# Fitting a helical minibinder to a DUF1273 domain

The surface this binder covers, on a bacterial DUF1273 domain-containing protein, is built from loops and short stretches of helix. It has a charged edge, a patch of aromatic side chains, a loop bearing tryptophan and proline, and a serine and glycine rim. The binder is a 93-residue minibinder with four helices.

Target sequence: MTEAEMRGHRCCFTGHRPEKLLCSKEQITTDLTTAIDNAISDGYRTFISGIAMGVDIWAAQIILEKKTVLSGLHLICALPFPGFGDRWPSQWSDAYREIIAQADLVKSISPAFSYASFQRRNKWMVDHSGRVIAVYNGCSGGTRNTMIYAQQNNVPCILISG

Starting binder sequence: DEEELEEKQKKLAEKVIPALKKLYEEMEENGISYKDIDYGIMYRFLKENIPGLDEDLLDDMMDAIYGVFYDLLKNNEFESADEFYEELKKNLQ

In silico complex, binder last:
């Protein structure tokens, strides 16, 4: 299978950080699950998460849960640099560690921390995906920038109200 | 471009570090634990204490900024705000 064909089976996530979300975690999780189910029905089997606090972690947790009952699903964790979530408060760092321990691939886009690593990671995810699932409410920030990049590169975005 | 964005982020980090020192000073003055400073409280503090804050630039940086702040205070007992400030620079610049 060529990279172009594999890209057509990969879907990545982007979404606002917790403090910018207007919808509850419960509502966002429900909507993410629906969008993931639709992507699976459309032939997507590999999901890429940046494992940032909030949407990225919640989406990864949904994929891991679905892997317990569905075969052929894969989770890729795209970290900006090694150890990305190791220094977070325990509720986030514990989730981060549990996710990367169960992922099918953990890729660090940059070899060490730099501010450029975040955008490199976001671009890498879009460049390797055929669809973006975005949790977005109009706020500026990384999510909007990732959606613009996806549109410029003809990668469809599925929008979830955040 | 990537190089221009990174330079803007580095310049913002230079403003974030003194603001985090100020946050630490206020925590010490008011008996507030680092455990009580969540992501949202820090984000709001930075918005209030950095004039003309570019929230787009801050978004991608926050996971690192908050993590460093939390980790340093969890694992160290600083004798002064200046000592904390020097450790922030080592981790964020």
């Amino acid at each position: 299978m060529t990279e172009a064909e594999m890209r057509g089976h990969r879907c990545c996530f982007t979404g606002h950080r917790p403090e910018k979300l207007l919808c509850s975690k419960e509502q966002i999780t429900t909507d993410l699950t629906t969008a993931i189910d639709n992507a699976i029905s459309d032939g997507y089997r590999t999901f890429i998460s940046g494992i940032a606090m909030g949407v990225d972690i919640w989406a990864a947790q949904i994929i891991l849960e679905k892997k317990t009952v569905l075969s052929g699903l894969h989770l890729i964790c795209a970290l900006p640099f090694p150890g990305f979530g190791d220094r977070w408060p325990s509720q986030w760092s514990d989730a981060y560690r549990e996710i990367i321990a169960q992922a099918d691939l953990v890729k660090s886009i940059s070899p060490a921390f730099s501010y450029a690593s975040f955008q490199r990671r976001n671009k890498w995810m879009v460049d390797h995906s055929g669809r973006v699932i975005a949790v977005y409410n109009g706020c500026s920030g990384g999510t909007r920038n990732t959606m613009i990049y996806a549109q410029q590169n003809n990668v469809p975005c599925i929008l979830i109200s955040g | 471009d990537e190089e221009e964005l990174e330079e803007k982020q580095k310049k913002l980090a230079e403003k974030v570090i003194p603001a985090l020192k100020k946050l630490y000073e206020e925590m010490e003055e008011n008996g507030i634990s680092y455990k009580d400073i969540d992501y949202g409280i820090m984000y709001r503090f930075l918005k209030e204490n950095i004039p003309g804050l570019d929230e787009d630039l801050l978004d991608d940086m926050m996971d690192a900024i908050y993590g460093v702040f939390y980790d340093l205070l969890k694992n160290n007992e600083f004798e002064s705000a200046d000592e904390f400030y020097e450790e922030l620079k080592k981790n964020l610049q």

All the structures and outcomes here are computed predictions about the interface, and none has been measured. Each variant is built on the best design so far, the incumbent, and compared with it. Edited residues always belong to the binder, and the residues they touch belong to the target.

## The aromatic patch and the charged edge

The first variant is Lys8Arg + Ala64Thr. Lys8, in helix 1, has no stable contact, while Ala64, in helix 3, rests against Phe113 and Phe118. Is it predicted to bind more tightly than the starting design?

Yes, more tightly, and it becomes the incumbent. Arg8 stays clear of the target, and Thr64 packs on Phe113 alone. The binder's Asp63 gains a hydrogen bond to the Met53 backbone, while its Tyr43 loses one to Lys20. Threonine may seat helix 3 better, though neither edit is tested alone.

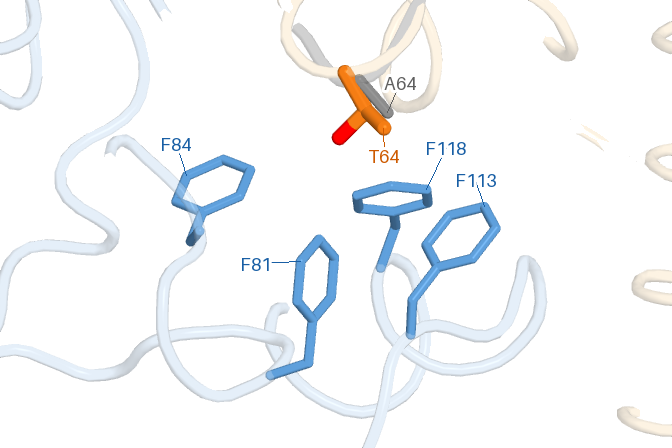
Ala64Thr beside the target's Phe81, Phe84, Phe113 and Phe118, with the old side chain gray, the new one orange and target residues blue. These views use one predicted model apiece and draw its polar contacts as dashes; the text counts only contacts that most of the models share.

Next comes Tyr39Arg + Tyr70Phe + Leu92His. Tyr39, in helix 2, lies against Arg17, Glu19 and Met53. Tyr70, in helix 3, covers Trp88 and Pro89, and Leu92, in helix 4, makes a backbone hydrogen bond to Tyr115. Is this variant expected to bind less well than the incumbent?

Yes, less well. Arg39 forms a salt bridge with Glu19 but brings its positive charge close to Arg17, which may cancel the benefit. Phe70 loses Trp88, and His92 only grazes Tyr115, so any of the edits could be responsible.

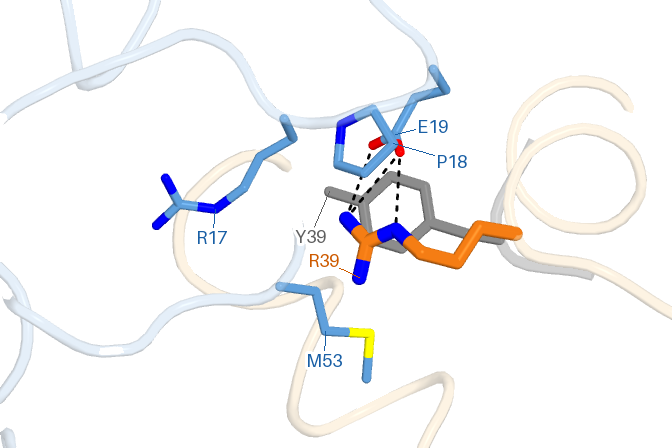
Tyr39Arg with the target's Arg17, Pro18, Glu19 and Met53.

In Tyr39Ser + Val68Thr + Asp71Ser, the same tyrosine changes along with two residues of helix 3. Val68 brushes Arg87, and Asp71 forms a salt bridge with it. Is the modelled variant a poorer binder than the incumbent?

No, it is predicted to be a better one, and all three edits carry forward. Ser39 hydrogen-bonds to Glu19, Thr68 still brushes Arg87, and Ser71 packs on that arginine without a salt bridge. The binder's Asp59 and Met62 now reach Arg17, perhaps because the bulky ring has gone.

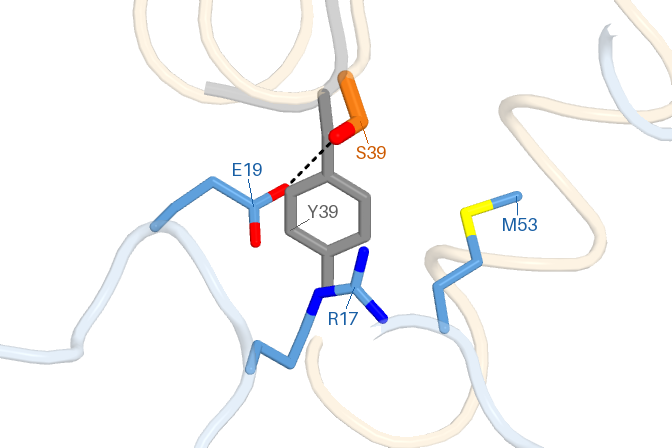
Tyr39Ser with the target's Arg17, Glu19 and Met53.

Ser39Tyr + Thr64Val + Thr68Val replaces the serine bonded to Glu19, the threonine on Phe113 and the threonine near Arg87. True or false: relative to the incumbent, these edits are predicted to favor binding.

False; they are predicted to disfavor it. Tyr39 resumes its old contacts, Val68 skims Arg87, and Val64 touches Phe81, Phe113 and Phe118. New salt bridges join the binder's Arg44 to Glu19 and its Asp60 to Arg17. However, the binder's Asp59 and Met62 leave Arg17, and its Asp63 loses the Met53 backbone bond. Those losses seem to outweigh the additions.

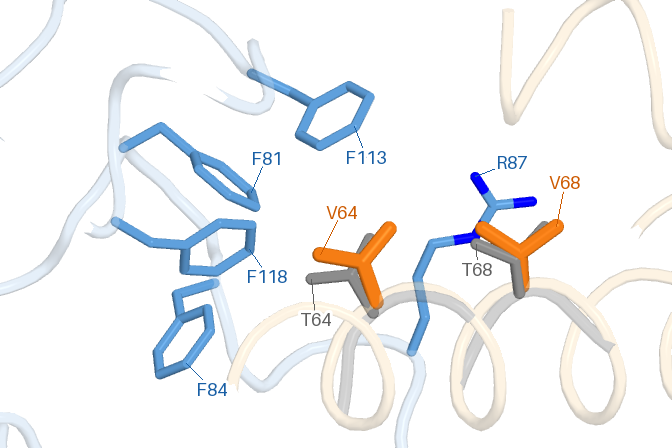
Thr64Val and Thr68Val among the target's Phe81, Phe84, Arg87, Phe113 and Phe118.

## Where helices 2 and 3 meet the target

Tyr43, in helix 2, packs against Glu19 and Lys20, and Gly67, in helix 3, lightly touches Arg87 and Trp88. Does Tyr43Glu + Gly67Asp retain less predicted affinity than the incumbent?

Yes, far less. No reliable bound arrangement emerges, so there are no new contacts to read. Glutamate might be repelled by Glu19, and aspartate might not fit where glycine did.

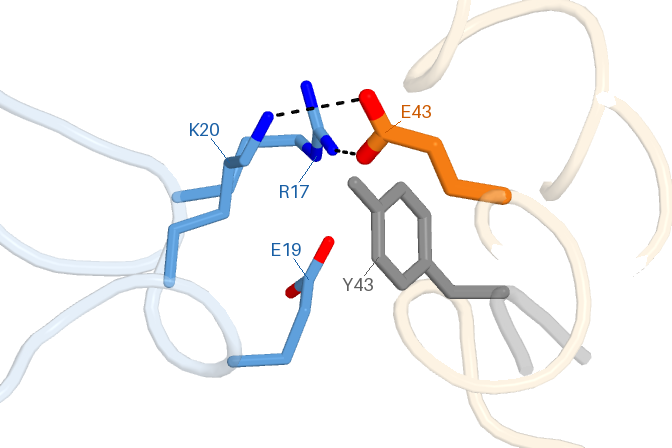
Tyr43Glu near the target's Arg17, Glu19 and Lys20.

Gln9, in helix 1, leans on Tyr115, while Ser39 bonds to Glu19 and Thr64 rests on Phe113. Does Gln9Met + Ser39Tyr + Thr64Ser help or hurt predicted binding?

It hurts badly. Met9 stays on Tyr115, but with Tyr39 back, the binder's Asp59 and Met62 again lose Arg17. Ser64 hardly reaches the surrounding phenylalanines, which suggests that threonine's methyl group fills useful space.

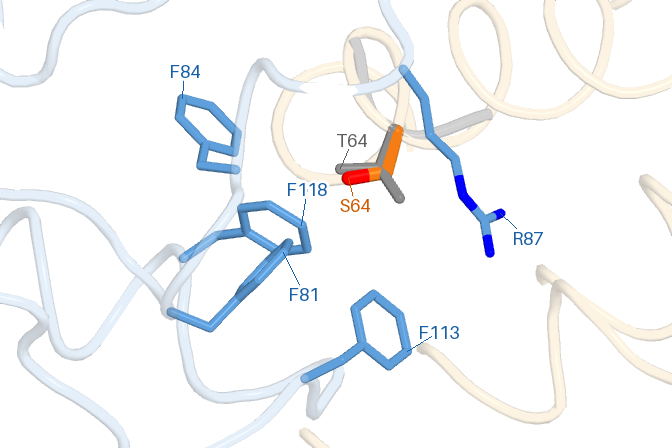
Thr64Ser among the target's Phe81, Phe84, Arg87, Phe113 and Phe118.

Tyr43Ser + Asp63Met removes the ring lying on Glu19 and Lys20 and changes an aspartate in helix 3. Asp63 forms a salt bridge with Arg17, hydrogen-bonds to the Met53 backbone, packs on Met53, Phe84 and Trp88, and bonds to Trp88 through its own backbone. Is this variant predicted to bind more tightly than the incumbent?

No, much less tightly, and its placement on the target is uncertain. Methionine cannot supply a carboxylate's charge or hydrogen bonding, a plausible cause, although the missing tyrosine may matter too.

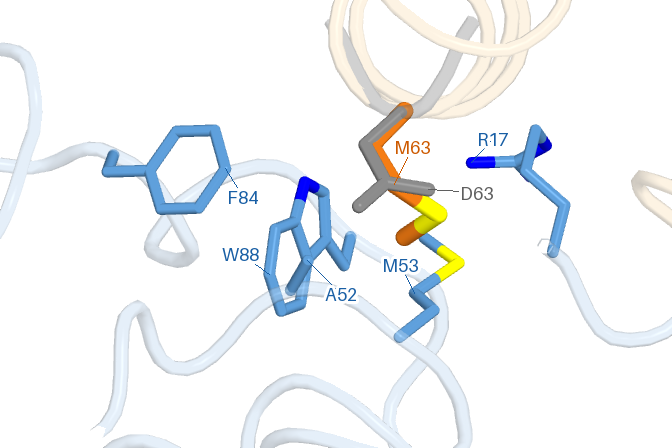
Asp63Met, with the variant laid onto the earlier design's pose, beside the target's Arg17, Met53, Phe84 and Trp88.

Gln9Met + Ser39Tyr revisits the glutamine on Tyr115 and the serine bonded to Glu19, this time leaving Thr64 in place. Is it expected to bind less well than the incumbent?

Yes, less well. Met9 packs on Tyr115, Tyr39 covers Arg17, Glu19 and Met53, and the binder's Asp59 loses Arg17. The drop is smaller than when Thr64Ser accompanied this pair, so serine at 64 carries a predicted cost of its own in this setting.

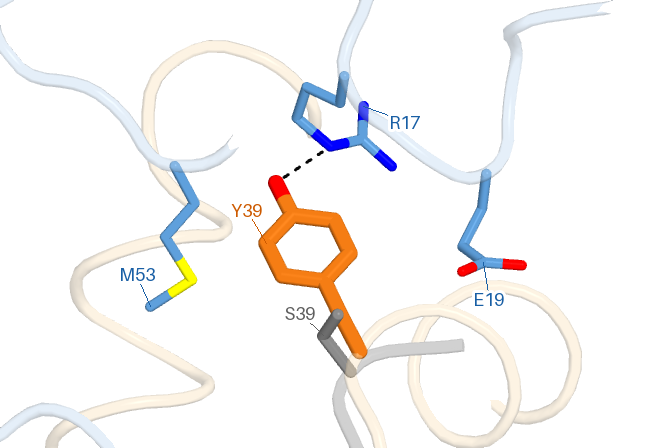
Ser39Tyr with the target's Arg17, Glu19 and Met53.

## The rim and the middle of helix 3

Glu6, in helix 1, touches Ala116. Asp56, in helix 3, packs on the rim and hydrogen-bonds to Ser140 and the Gly141 backbone. Is Glu6Asp + Asp56Asn predicted to be a poorer binder than the incumbent?

No, a roughly equivalent one, and the incumbent stays. Asp6 bonds to the backbone of Tyr115 and Ala116, and Asn56 keeps all of the aspartate's contacts. The rim appears to need hydrogen bonding more than charge.

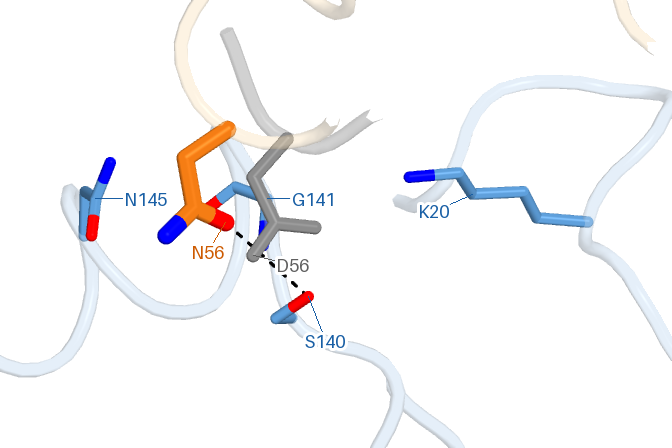
Asp56Asn near the target's Lys20, Ser140, Gly141 and Asn145.

Asp63Ser + Leu92Asp alters the aspartate linking Arg17, Met53 and Trp88, and the leucine whose backbone bonds to Tyr115. True or false: these edits are predicted to favor binding over the incumbent.

False; they strongly disfavor it in the prediction, which yields no dependable complex. Serine is polar but short and uncharged, so it probably cannot stand in for aspartate beside Arg17. The share due to Asp92 is unknown.

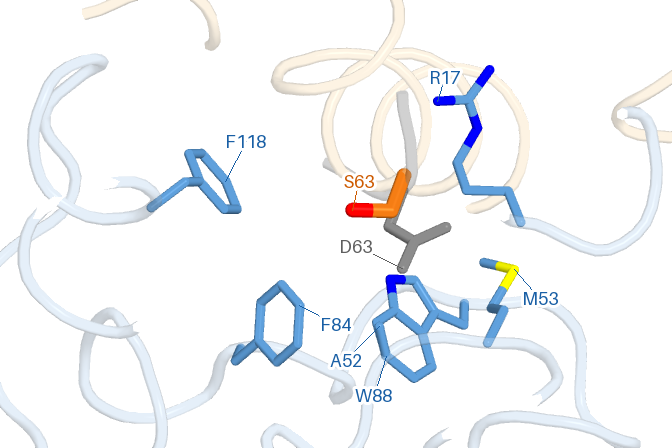
Asp63Ser with the target's Arg17, Met53, Phe84, Trp88 and Phe118.

Thr64Met + Gly67Lys + Leu92Ile changes the residues at Phe113, beside Arg87 and Trp88, and at Tyr115, respectively. Does the variant retain less computed affinity than the incumbent?

Yes, much less, again without a trustworthy pose. Two long side chains on the same face of helix 3 may hold it away from the target, and lysine would add positive charge near Arg87.

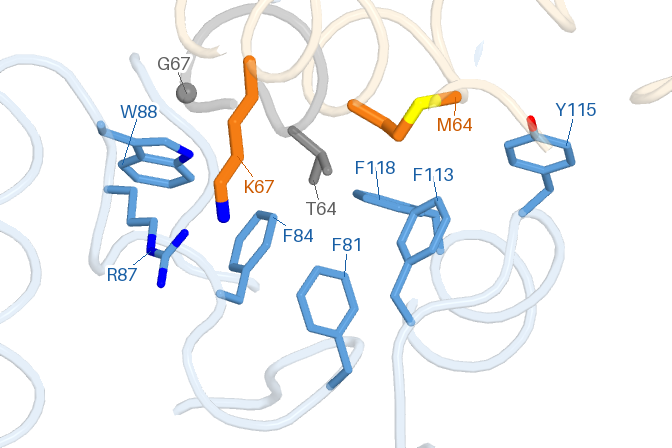
Thr64Met and Gly67Lys near the target's Phe84, Arg87, Trp88, Phe113 and Phe118.

## Tyr115 and the tryptophan loop

Gln9Met + Asn30Lys changes two residues in helix 1: the glutamine on Tyr115 and an asparagine with no lasting contact. Does it help or hurt predicted binding?

It helps, and this variant becomes the incumbent. Met9 packs on Tyr115, while Lys30 stays off the target. The binder's Leu5 takes over from its Glu6 in packing on Ala116, and Glu6 gains Ser114 and a bond to the Tyr115 backbone. Methionine plausibly suits an aromatic ring, and its earlier setbacks may reflect the accompanying Tyr39. A contribution from Lys30 cannot be excluded.

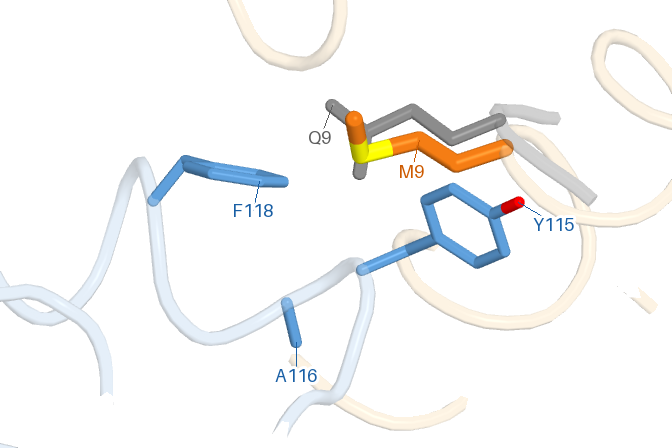
Gln9Met with the target's Tyr115, Ala116 and Phe118.

Tyr43His + Gly67Tyr + Leu92Phe places new rings at the sites facing Glu19 and Lys20, Arg87 and Trp88, and Tyr115. Is it predicted to bind more tightly than the incumbent?

No, far less tightly, and the model cannot place it with confidence. Tyrosine at 67 may crowd the tryptophan loop, but the three edits cannot be separated.

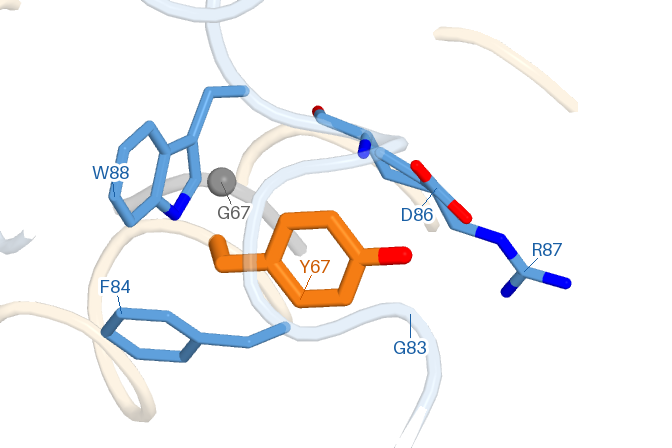
Gly67Tyr beside the target's Phe84, Asp86, Arg87 and Trp88.

Tyr66Phe + Gly67Gln + Tyr70Phe stays within helix 3. Tyr66 rests on Met53 and Pro89, Gly67 skirts Arg87 and Trp88, and Tyr70 covers Trp88 and Pro89. Is this variant expected to bind less well than the incumbent?

Yes, much less well. Phe66 keeps its contacts, Phe70 loses Trp88, and Gln67 hydrogen-bonds to Trp88 and the Arg87 backbone. Meanwhile, the binder's Asp63 loses its backbone bond to Trp88, and its Asn91 loses a bond to Arg87. Glutamine may make its new bonds at the expense of the existing fit, though the lost hydroxyls could also contribute.

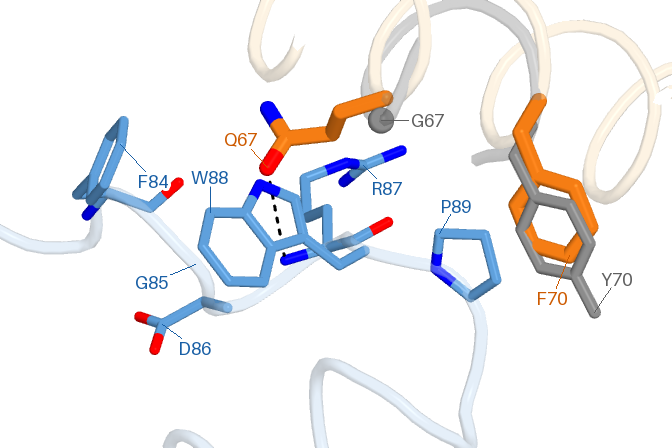
Gly67Gln and Tyr70Phe along the target's Phe84, Arg87, Trp88 and Pro89.

## The binder's loops and flanking helices

Asp36Glu + Gly52Asn changes two loop residues, neither in steady contact with the target. Is the variant predicted to be a poorer binder than the incumbent?

No, about equivalent, so it is not adopted. Neither new side chain engages the target. The binder's Asp56 and Asp59 lose packing on Ser140 and Lys20, respectively, with little apparent consequence.

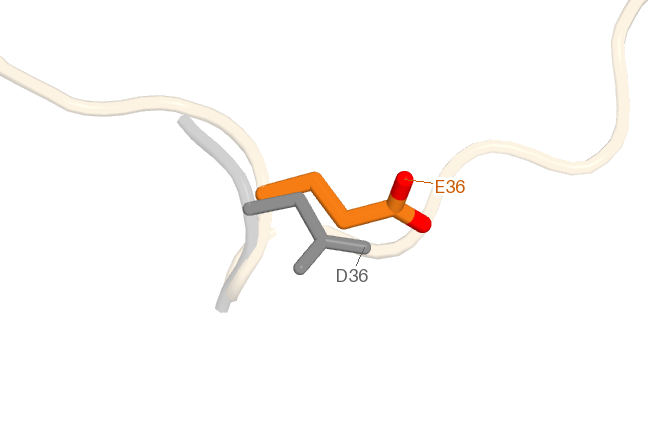
Asp36Glu, with no target residue close enough to be drawn.

Ala19Val + Phe84Leu + Tyr85Lys alters one binder residue in helix 1 and two in helix 4, all without stable target contacts. True or false: these edits are predicted to favor binding over the incumbent.

False; predicted binding is essentially unaffected, and the incumbent stands. The replacements also stay off the target, which probably explains why.

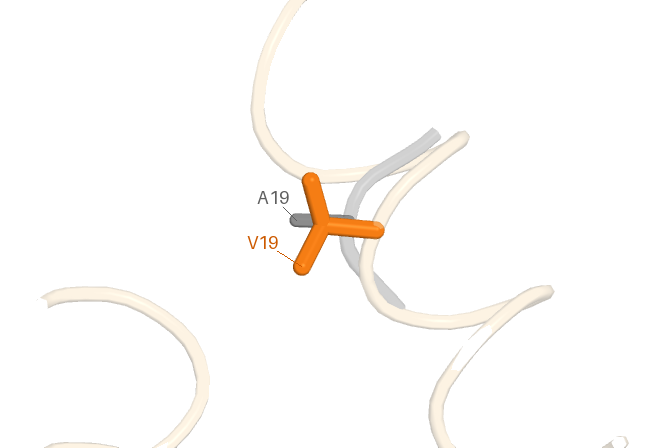
Ala19Val, with no target residue near enough to be drawn.

## The whole interface

The best design overall carries Lys8Arg + Gln9Met + Asn30Lys + Tyr39Ser + Ala64Thr + Val68Thr + Asp71Ser. It is predicted to bind far better than the starting design, with a confidently modelled interface.

Final binder sequence: DEEELEERMKKLAEKVIPALKKLYEEMEEKGISYKDIDSGIMYRFLKENIPGLDEDLLDDMMDTIYGTFYSLLKNNEFESADEFYEELKKNLQ

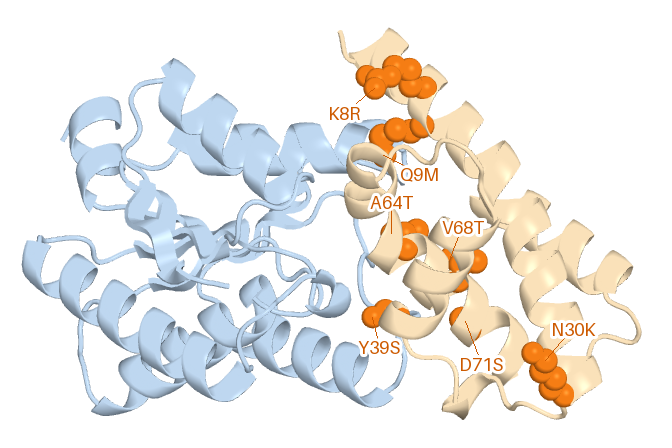
The final complex, with the target pale blue, the binder pale orange and side chains that differ from the start as orange spheres.

The predictions favor a close fit along the binder's helix 3: aspartate at 63 between the target's Arg17, Met53 and Trp88, threonine at 64 against Phe113, and glycine at 67 beside the tryptophan loop. They also favor keeping binder tyrosines at 43, over Glu19 and Lys20, and at 66 and 70, around Pro89, along with Leu92 at Tyr115. Most of these preferences are inferred from combined edits.

Toward the edges, the predictions favor a small hydrogen-bonding serine at binder position 39 for Glu19 and methionine at 9 for Tyr115. Either aspartate or asparagine at 56 appears to serve the rim, and the salt bridge from position 71 to Arg87 seems dispensable. The changes to avoid, on these predictions, are bulk at 39, any of the tested side chains at 67, serine at 64 and loss of the carboxylate at 63, even when the change brings new contacts.